Mutating a nanobody against a catfish chemokine-like protein

The target was the chemokine interleukin-8-like domain-containing protein from Tachysurus vachellii.

Target sequence, possibly one domain of the protein: MTEGLFIQQPRCKCTKTIPMKFPDHLIVKMEKFQPGPHCKNTEIIATVKLIKLFTRCLNPDDVQVQNALKRRNLV

Starting nanobody, numbered sequentially like the target rather than by an antibody scheme: EVQLVESGGGLVQAGGSLRLSCVASGITLRDSATAWYRQPPGNERDWVATIALSKTNYADSVKGRFTVSRDNAKNTLYLQMNSLEPEDTATYYCWDLERDIWGQGTLVTVSS

Structure prediction before any mutation:
């Protein structure tokens, strides 16, 4: 009764991306997600550590992002 | 609400110097990663410099000429620009990594 069934359309994990113009060592993890049934875009998610950990989506078309993936053997 | 406000832009002759300011509210710059970008007329925004937790990085095109610094007491980011060249003409923006927030920009015009 209180629970409605919300069938949402499949959605990408990233709604927007940020520029990768910060020191590479702040990125403690990068994950690359290939296009699939729920998102036609390649998605790059970086886990960043400043004082705390947070995640941000990076633009796959950015040369800086591709270089960071290459450094981590993710391309 | 987080807000970044740039100032200090203007017209300057080649070889001259200019200092830009970015005053932050709603965040503490000491604990953040912030950066300067610039957008030349008709072009994309290009990275200039970043300061994160006391470490600084610069684009090759500005190394040795530009210095980014932060005044924690005033919660203000600075960009000292020396030996300015006409190709440094652009709108300069500050940006905060954690919140993905940009300032409104300040125009720098370098004449020959």
């Amino acid at each position: 009764m209180t629970e409605g069934l919300f069938i949402q359309q499949p959605r990408c994990k990233c709604t927007k991306t940020i520029p990768m113009k910060f020191p590479d060592h702040l990125i403690v993890k990068m994950e690359k997600f290939q296009p699939g049934p729920h998102c036609k875009n390649t998605e790059i998610i970086a886990t960043v550590k400043l004082i705390k950990l947070f995640t941000r989506c990076l633009n796959p078309d950015d040369v800086q992002v591709q270089n960071a993936l290459k450094r981590r053997n993710l391309v | 609400e987080v807000q970044l406000v740039e100032s200090g832009g203007g017209l300057v002759q080649a070889g001259g110097s200019l200092r830009l300011s970015c005053v932050a509210s709603g965040i503490t710059l000491r604990d953040s990663a912030t950066a300067w970008y610039r957008q030349p007329p008709g072009n994309e925004r290009d990275w200039v410099a970043t300061i994160a937790l006391s470490k600084t990085n610069y684009a090759d095109s500005v190394k040795g000429r530009f210095t980014v610094s932060r005044d924690n007491a005033k919660n203000t980011l600075y960009l000292q620009m020396n030996s300015l060249e006409p190709e440094d003409t652009a709108t300069y923006y500050c940006w905060d990594l954690e919140r993905d927030i940009w300032g409104q920009g300040t125009l720098v015009t370098v004449s020959s």

All structures and binding effects described here were computed, and none was measured.

The first variant carried K55L, in CDR2 of the nanobody. Predicted affinity was essentially unchanged. The mutation exchanged a flexible, positively charged side chain for a hydrophobic one, but neither version could be placed reliably on the target, so there were no contacts to compare. The starting design remained the parent sequence.

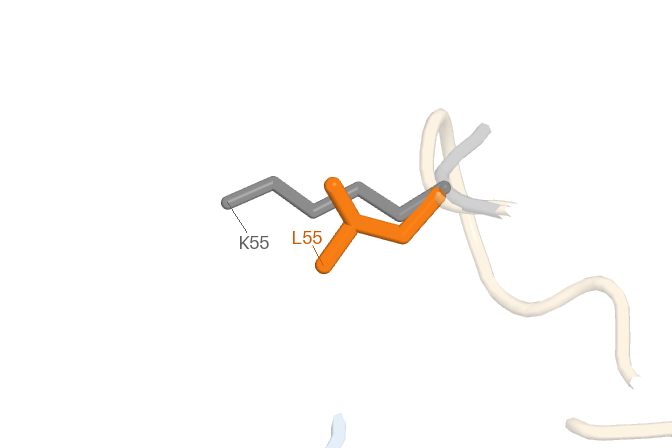
K55L, with the old binder laid onto the new pose, the old side chain in gray and the new one in orange; target residues, blue in these close-ups, are too distant to be drawn here. In every panel, a dashed line is a polar contact in that particular model; a bond that most other predictions lack is treated as absent in the text.

L97I, in CDR3, underperformed the parent sequence in silico. Isoleucine is as large and hydrophobic as leucine, but it branches closer to the backbone and fills space differently. That shape may have mattered, although the binding mode was uncertain both before and after the change. Leu97 was retained.

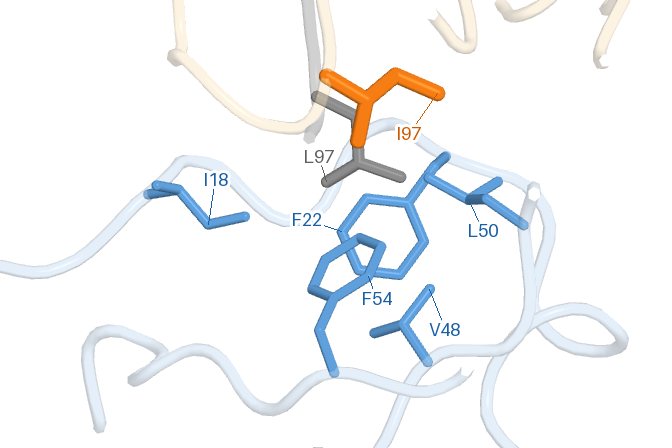
L97I with target residues Ile18, Phe22, Val48, Leu50 and Phe54.

The next variant combined T50H and L53I in CDR2 with D100A in CDR3. Computed binding went down. Together these mutations introduced a bulky ring, moved a branch point and removed a negative charge. With no dependable model of either complex, the decline could not be traced to a contact or to any one mutation, and all three were dropped.

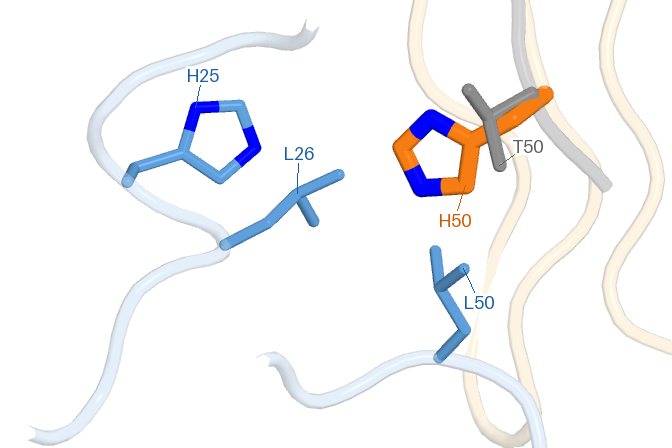
T50H, with the old binder laid onto the new pose, and target residues His25, Leu26 and Leu50.

For R99Y, in CDR3, the predicted effect was positive. The nanobody now adopted a credible position on the target, with Tyr99 grazing the target's Lys52 and Arg56. Such light contact seemed too little to explain the gain. Both neighbours are positively charged, however, so removing the arginine may have relieved repulsion. This variant became the parent sequence.

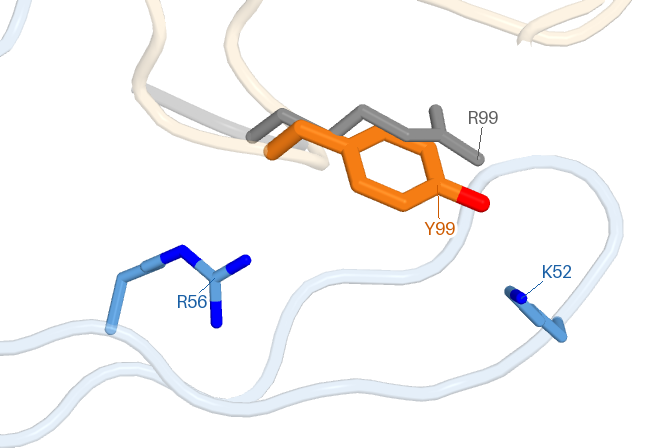
R99Y with target residues Lys52 and Arg56.

N57S, in CDR2, left computed binding about where it was. Asn57 had only brushed Pro23, in a target loop, and the shorter serine made no consistent contact at all. The asparagine had apparently contributed little that could be lost. The parent sequence stayed the same.

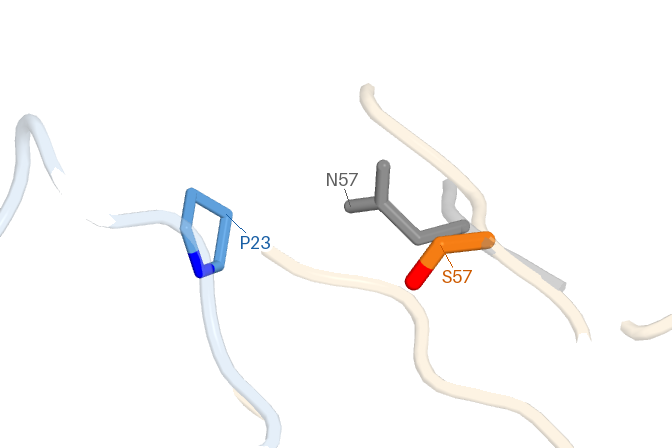
N57S with target residue Pro23.

With K55E, in CDR2, predicted affinity increased. Lys55 had made only glancing contact with His25, in a helical stretch of the target. Glu55 formed a hydrogen bond to that histidine and also rested against the target's Pro23. Glutamate plausibly suited both, since its carboxylate can accept a hydrogen bond while its methylene groups lie against a proline ring. Leucine, which cannot form that bond, had made no difference here earlier, though in a design without a settled binding mode. K55E joined R99Y in the parent sequence.

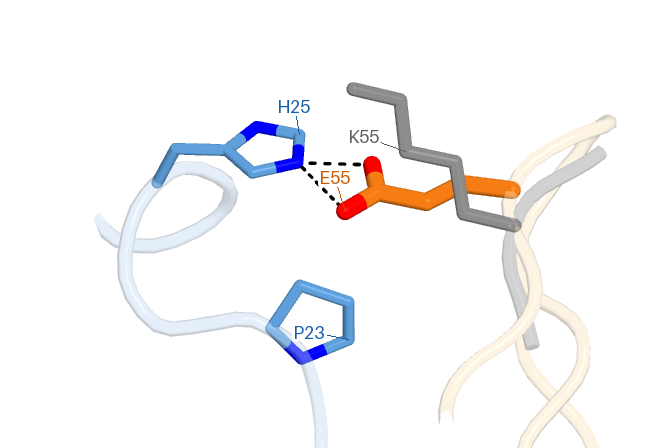
K55E with target residues Pro23 and His25.

S32A in CDR1, E55D in CDR2 and D100S in CDR3 were then introduced together. This variant was expected to be a much weaker binder. In the parent sequence, Ser32 lightly touched the target's Leu50, Glu55 engaged Pro23 and His25, and Asp100 formed a salt bridge with the target's Lys16 while leaning on Ile18. After the mutations, the complex could no longer be modelled reliably. Aspartate may have been too short to reach His25, and serine had no charge to offer Lys16, but these effects could not be separated. The variant was discarded.

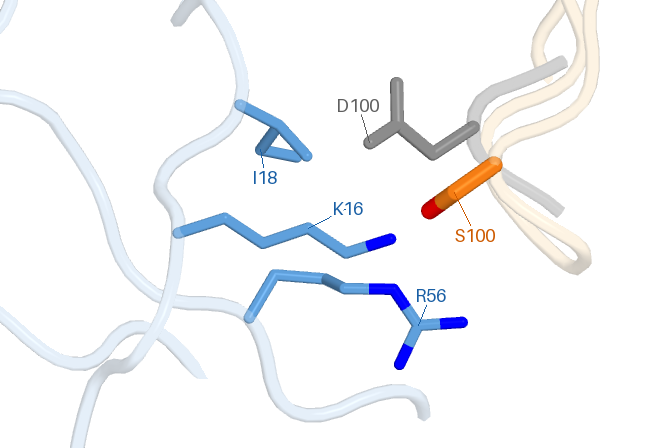
D100S with target residues Lys16, Ile18 and Arg56.

Another variant placed a hydrophobic residue in each CDR, through D31L, E55L and D100I. Computed binding went down sharply. Asp31 had lain against the target's Ile51, Glu55 had hydrogen-bonded to His25, and Asp100 had paired with Lys16, whereas the variant had no well-defined binding mode. Removing three acidic residues probably suited this lysine- and arginine-bearing surface poorly. As in the preceding variant, positions 55 and 100 changed together, so neither could be singled out. None of the mutations was kept.

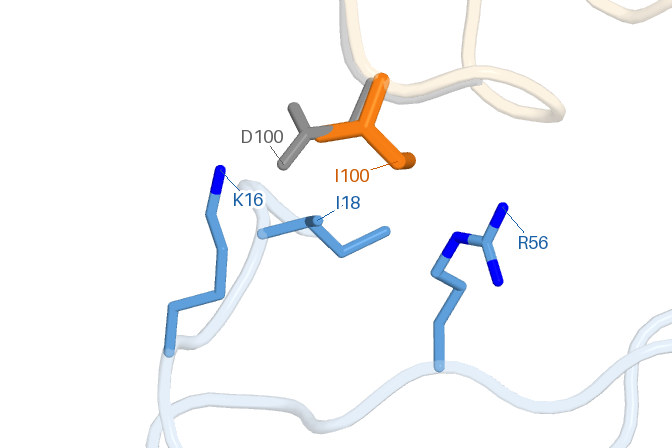
D100I, with the variant laid onto the earlier design's pose, and target residues Lys16, Ile18 and Arg56.

The predicted effect of D31E alone, in CDR1, was negative. Glu31 kept the charge of aspartate and still sat against the target's Ile51, while the nanobody's Leu97 gained a contact with the target's Ile18. These contacts did not explain the decline. Asp31 stayed in the parent sequence.

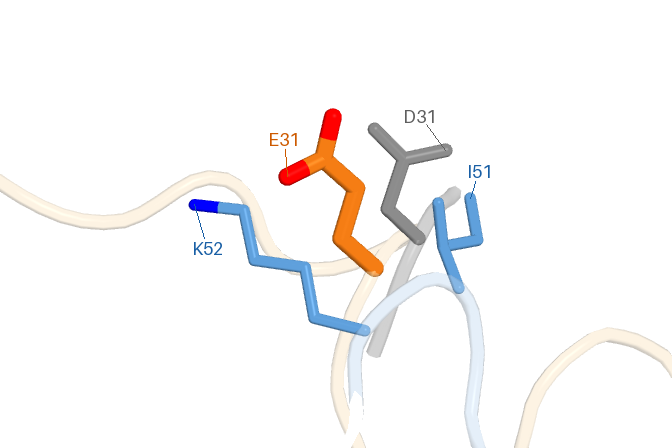
D31E with target residues Ile51 and Lys52.

Y99F, in CDR3, performed on a par with the parent sequence in silico. Tyrosine and phenylalanine both just skimmed Arg56, on a target strand. The tyrosine hydroxyl therefore appeared dispensable, consistent with the idea that R99Y had helped mainly by removing a positive charge, although a role for the aromatic ring remained possible. Tyr99 was retained.

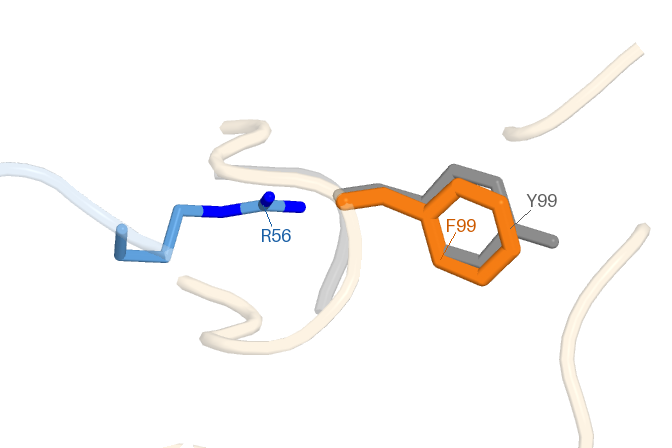
Y99F with target residue Arg56.

When E98L was introduced in CDR3, predicted affinity increased substantially. Glu98 had lain against the target's Phe54 and made a backbone hydrogen bond to Arg56. Leu98 preserved both interactions and added close contacts with the target's Leu50 and Lys52. The likely explanation was a better match to a nonpolar patch: leucine can cover an aromatic ring, another leucine and the hydrocarbon stem of a lysine without the cost of stripping water from a carboxylate. E98L was carried forward.

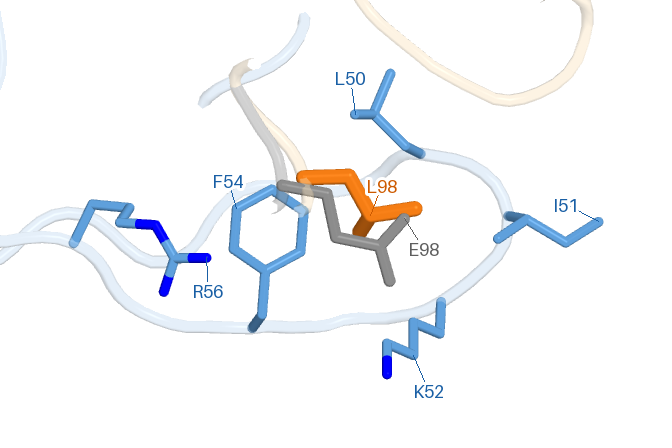
E98L with target residues Leu50, Ile51, Lys52, Phe54 and Arg56.

A variant with S54G, T56I and N57I, all in CDR2, outperformed the parent sequence in silico. Nanobody positions 54 and 56 had no lasting contact with the target before or after. At position 57, the asparagine's faint contact with Pro23 gave way to an isoleucine seated against the target's Phe22, and the nanobody's Thr50 also came to rest on that ring. Elsewhere, Trp95 lost contact with the target's Pro19, Leu98 with Leu50, and Asp100 with Ile18.

Better hydrophobic cover for Phe22 was a plausible source of the gain, and would fit the lack of benefit from the small, polar serine at position 57. However, N57I was not tested alone, and the other two mutations could have altered the loop's shape. All three entered the parent sequence.

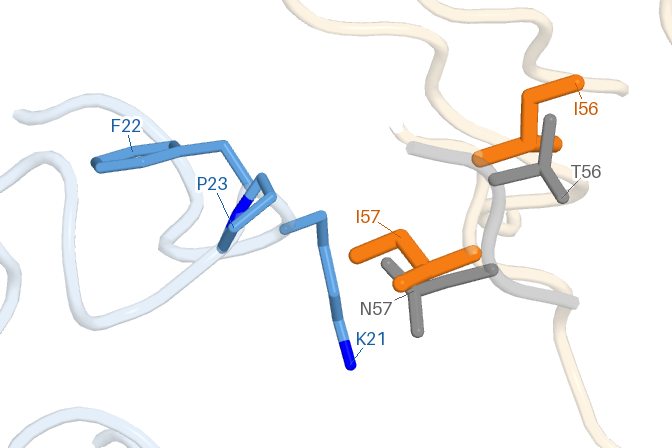
N57I and T56I with target residues Lys21, Phe22 and Pro23.

Combining S32F in CDR1 with Y99I and D100T in CDR3 had a strongly negative predicted effect. Despite its size, Phe32 touched the target's Leu50 as lightly as serine had. Ile99 lost the tyrosine's marginal contact with Arg56, and Thr100 merely grazed Ile18, giving up the salt bridge to Lys16. The rest of the interface shifted too. Nanobody residues Glu55, Ile57 and Trp95 gained packing against His25, Pro23 and Pro19, respectively, while Tyr37, Ala52 and Trp95 lost it against Pro19, Pro23 and Ile18.

The missing salt bridge was a reasonable suspect, because every variant that replaced Asp100 had underperformed in silico. Each had carried other mutations as well, so this remained an inference. The parent sequence was unchanged.

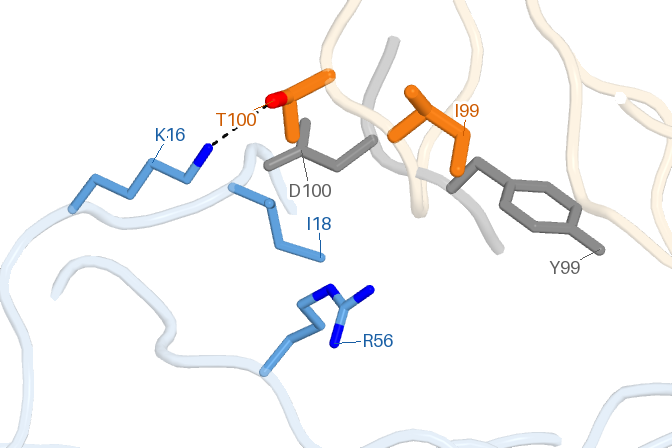
D100T and Y99I with target residues Lys16, Ile18 and Arg56.

L98E restored the original CDR3 residue at that position, and computed binding went down. Glu98 kept the contact with the target's Phe54 and the backbone hydrogen bond to Arg56, and it formed a salt bridge with Lys52 in place of leucine's packing there. The nanobody's Ile57 and Asp100 also picked up contacts with the target's Pro23 and Ile18, respectively. A surface salt bridge competes with water, and this one apparently did not make up for the lost hydrophobic cover. Leu98 was kept.

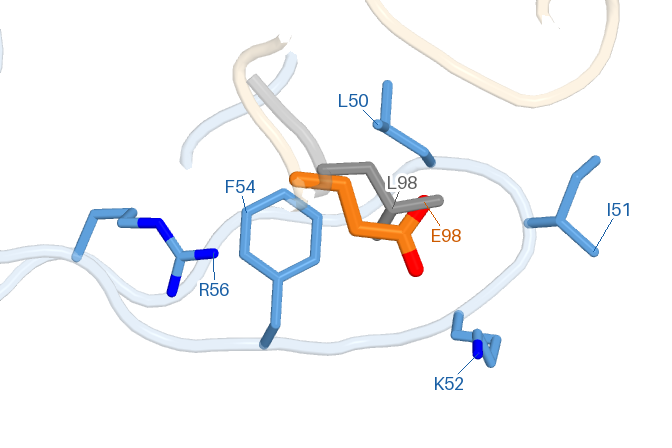
L98E with target residues Leu50, Ile51, Lys52, Phe54 and Arg56.

With L98V at the same CDR3 position, the nanobody was expected to be a weaker binder than the parent sequence. Valine maintained the contact with the target's Phe54 and the backbone hydrogen bond to Arg56, but no longer reached Lys52. A new contact between the nanobody's Ile57 and the target's Pro23 did not compensate. Taken with the glutamate results, this suggested that the site called for both a nonpolar side chain and the length of leucine. The mutation was not adopted.

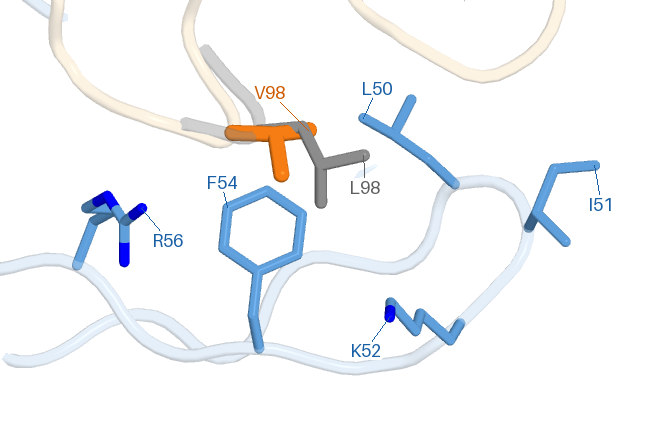
L98V with target residues Leu50, Ile51, Lys52, Phe54 and Arg56.

For L97N, also in CDR3, predicted affinity decreased steeply. Leu97 had nestled against the target's Phe22 and Phe54 and made a backbone hydrogen bond to Arg56. With asparagine, no trustworthy placement of the nanobody remained. The two side chains are similar in size, but a polar amide is probably a poor substitute in a hydrophobic site lined by phenylalanines. The earlier decline with isoleucine hinted that shape mattered as well, though that comparison lacked a reliable structure. Leu97 stayed.

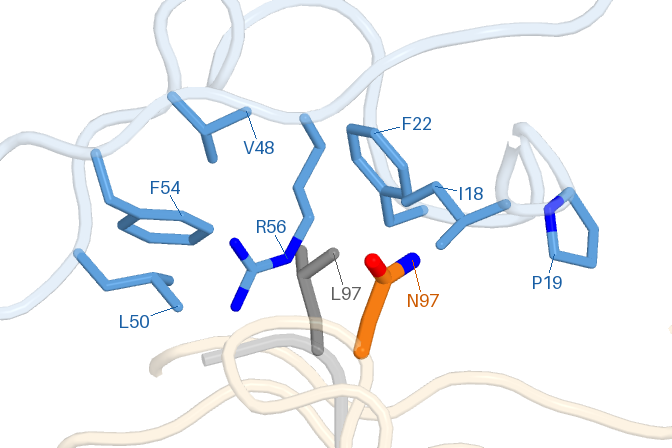
L97N, with the variant laid onto the earlier design's pose, and target residues Ile18, Pro19, Phe22, Val48, Leu50, Phe54 and Arg56.

The best design overall carried S54G, K55E, T56I, N57I, E98L and R99Y. It far outperformed the starting nanobody in silico and, unlike it, had a confidently predicted interface.

Final sequence: EVQLVESGGGLVQAGGSLRLSCVASGITLRDSATAWYRQPPGNERDWVATIALGEIIYADSVKGRFTVSRDNAKNTLYLQMNSLEPEDTATYYCWDLLYDIWGQGTLVTVSS

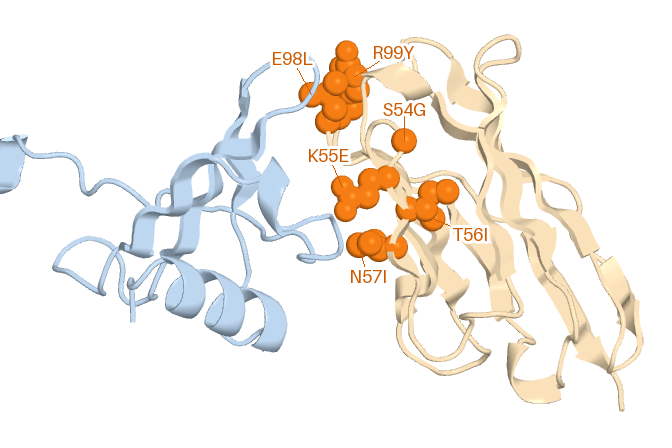
The whole final complex, with the target in pale blue, the nanobody in pale orange and the side chains that differ from the start as orange spheres.

For this target, the predictions favor a hydrophobic centre built on CDR3. Leucine was preferred at nanobody position 97, against the target's Phe22 and Phe54, and at position 98, against Phe54 and Lys52, with both making backbone hydrogen bonds to Arg56. Isoleucine at position 57 added cover for Phe22, although its benefit was seen only in combination. Around this centre, the nanobody's Asp31 met the target's Ile51, Ala33 and Leu53 met Leu50, Ala52 met Pro23, and Trp95 met Ile18. Framework residues Tyr37 and Trp47 lay against the target's Pro19 and Lys21, and Thr50 both touched Phe22 and hydrogen-bonded to the Lys21 backbone. Most of these supporting positions were not varied individually.

The predictions also favor acidic residues where suitable partners lie: glutamate at nanobody position 55 for the target's His25 and Pro23, and probably aspartate at position 100 for Lys16. An uncharged aromatic residue, tyrosine or phenylalanine, suited position 99. They argue against arginine at 99, asparagine or isoleucine at 97, a shorter or acidic residue at 98 even when a salt bridge forms, lengthening Asp31 to glutamate, and combinations that remove Asp100.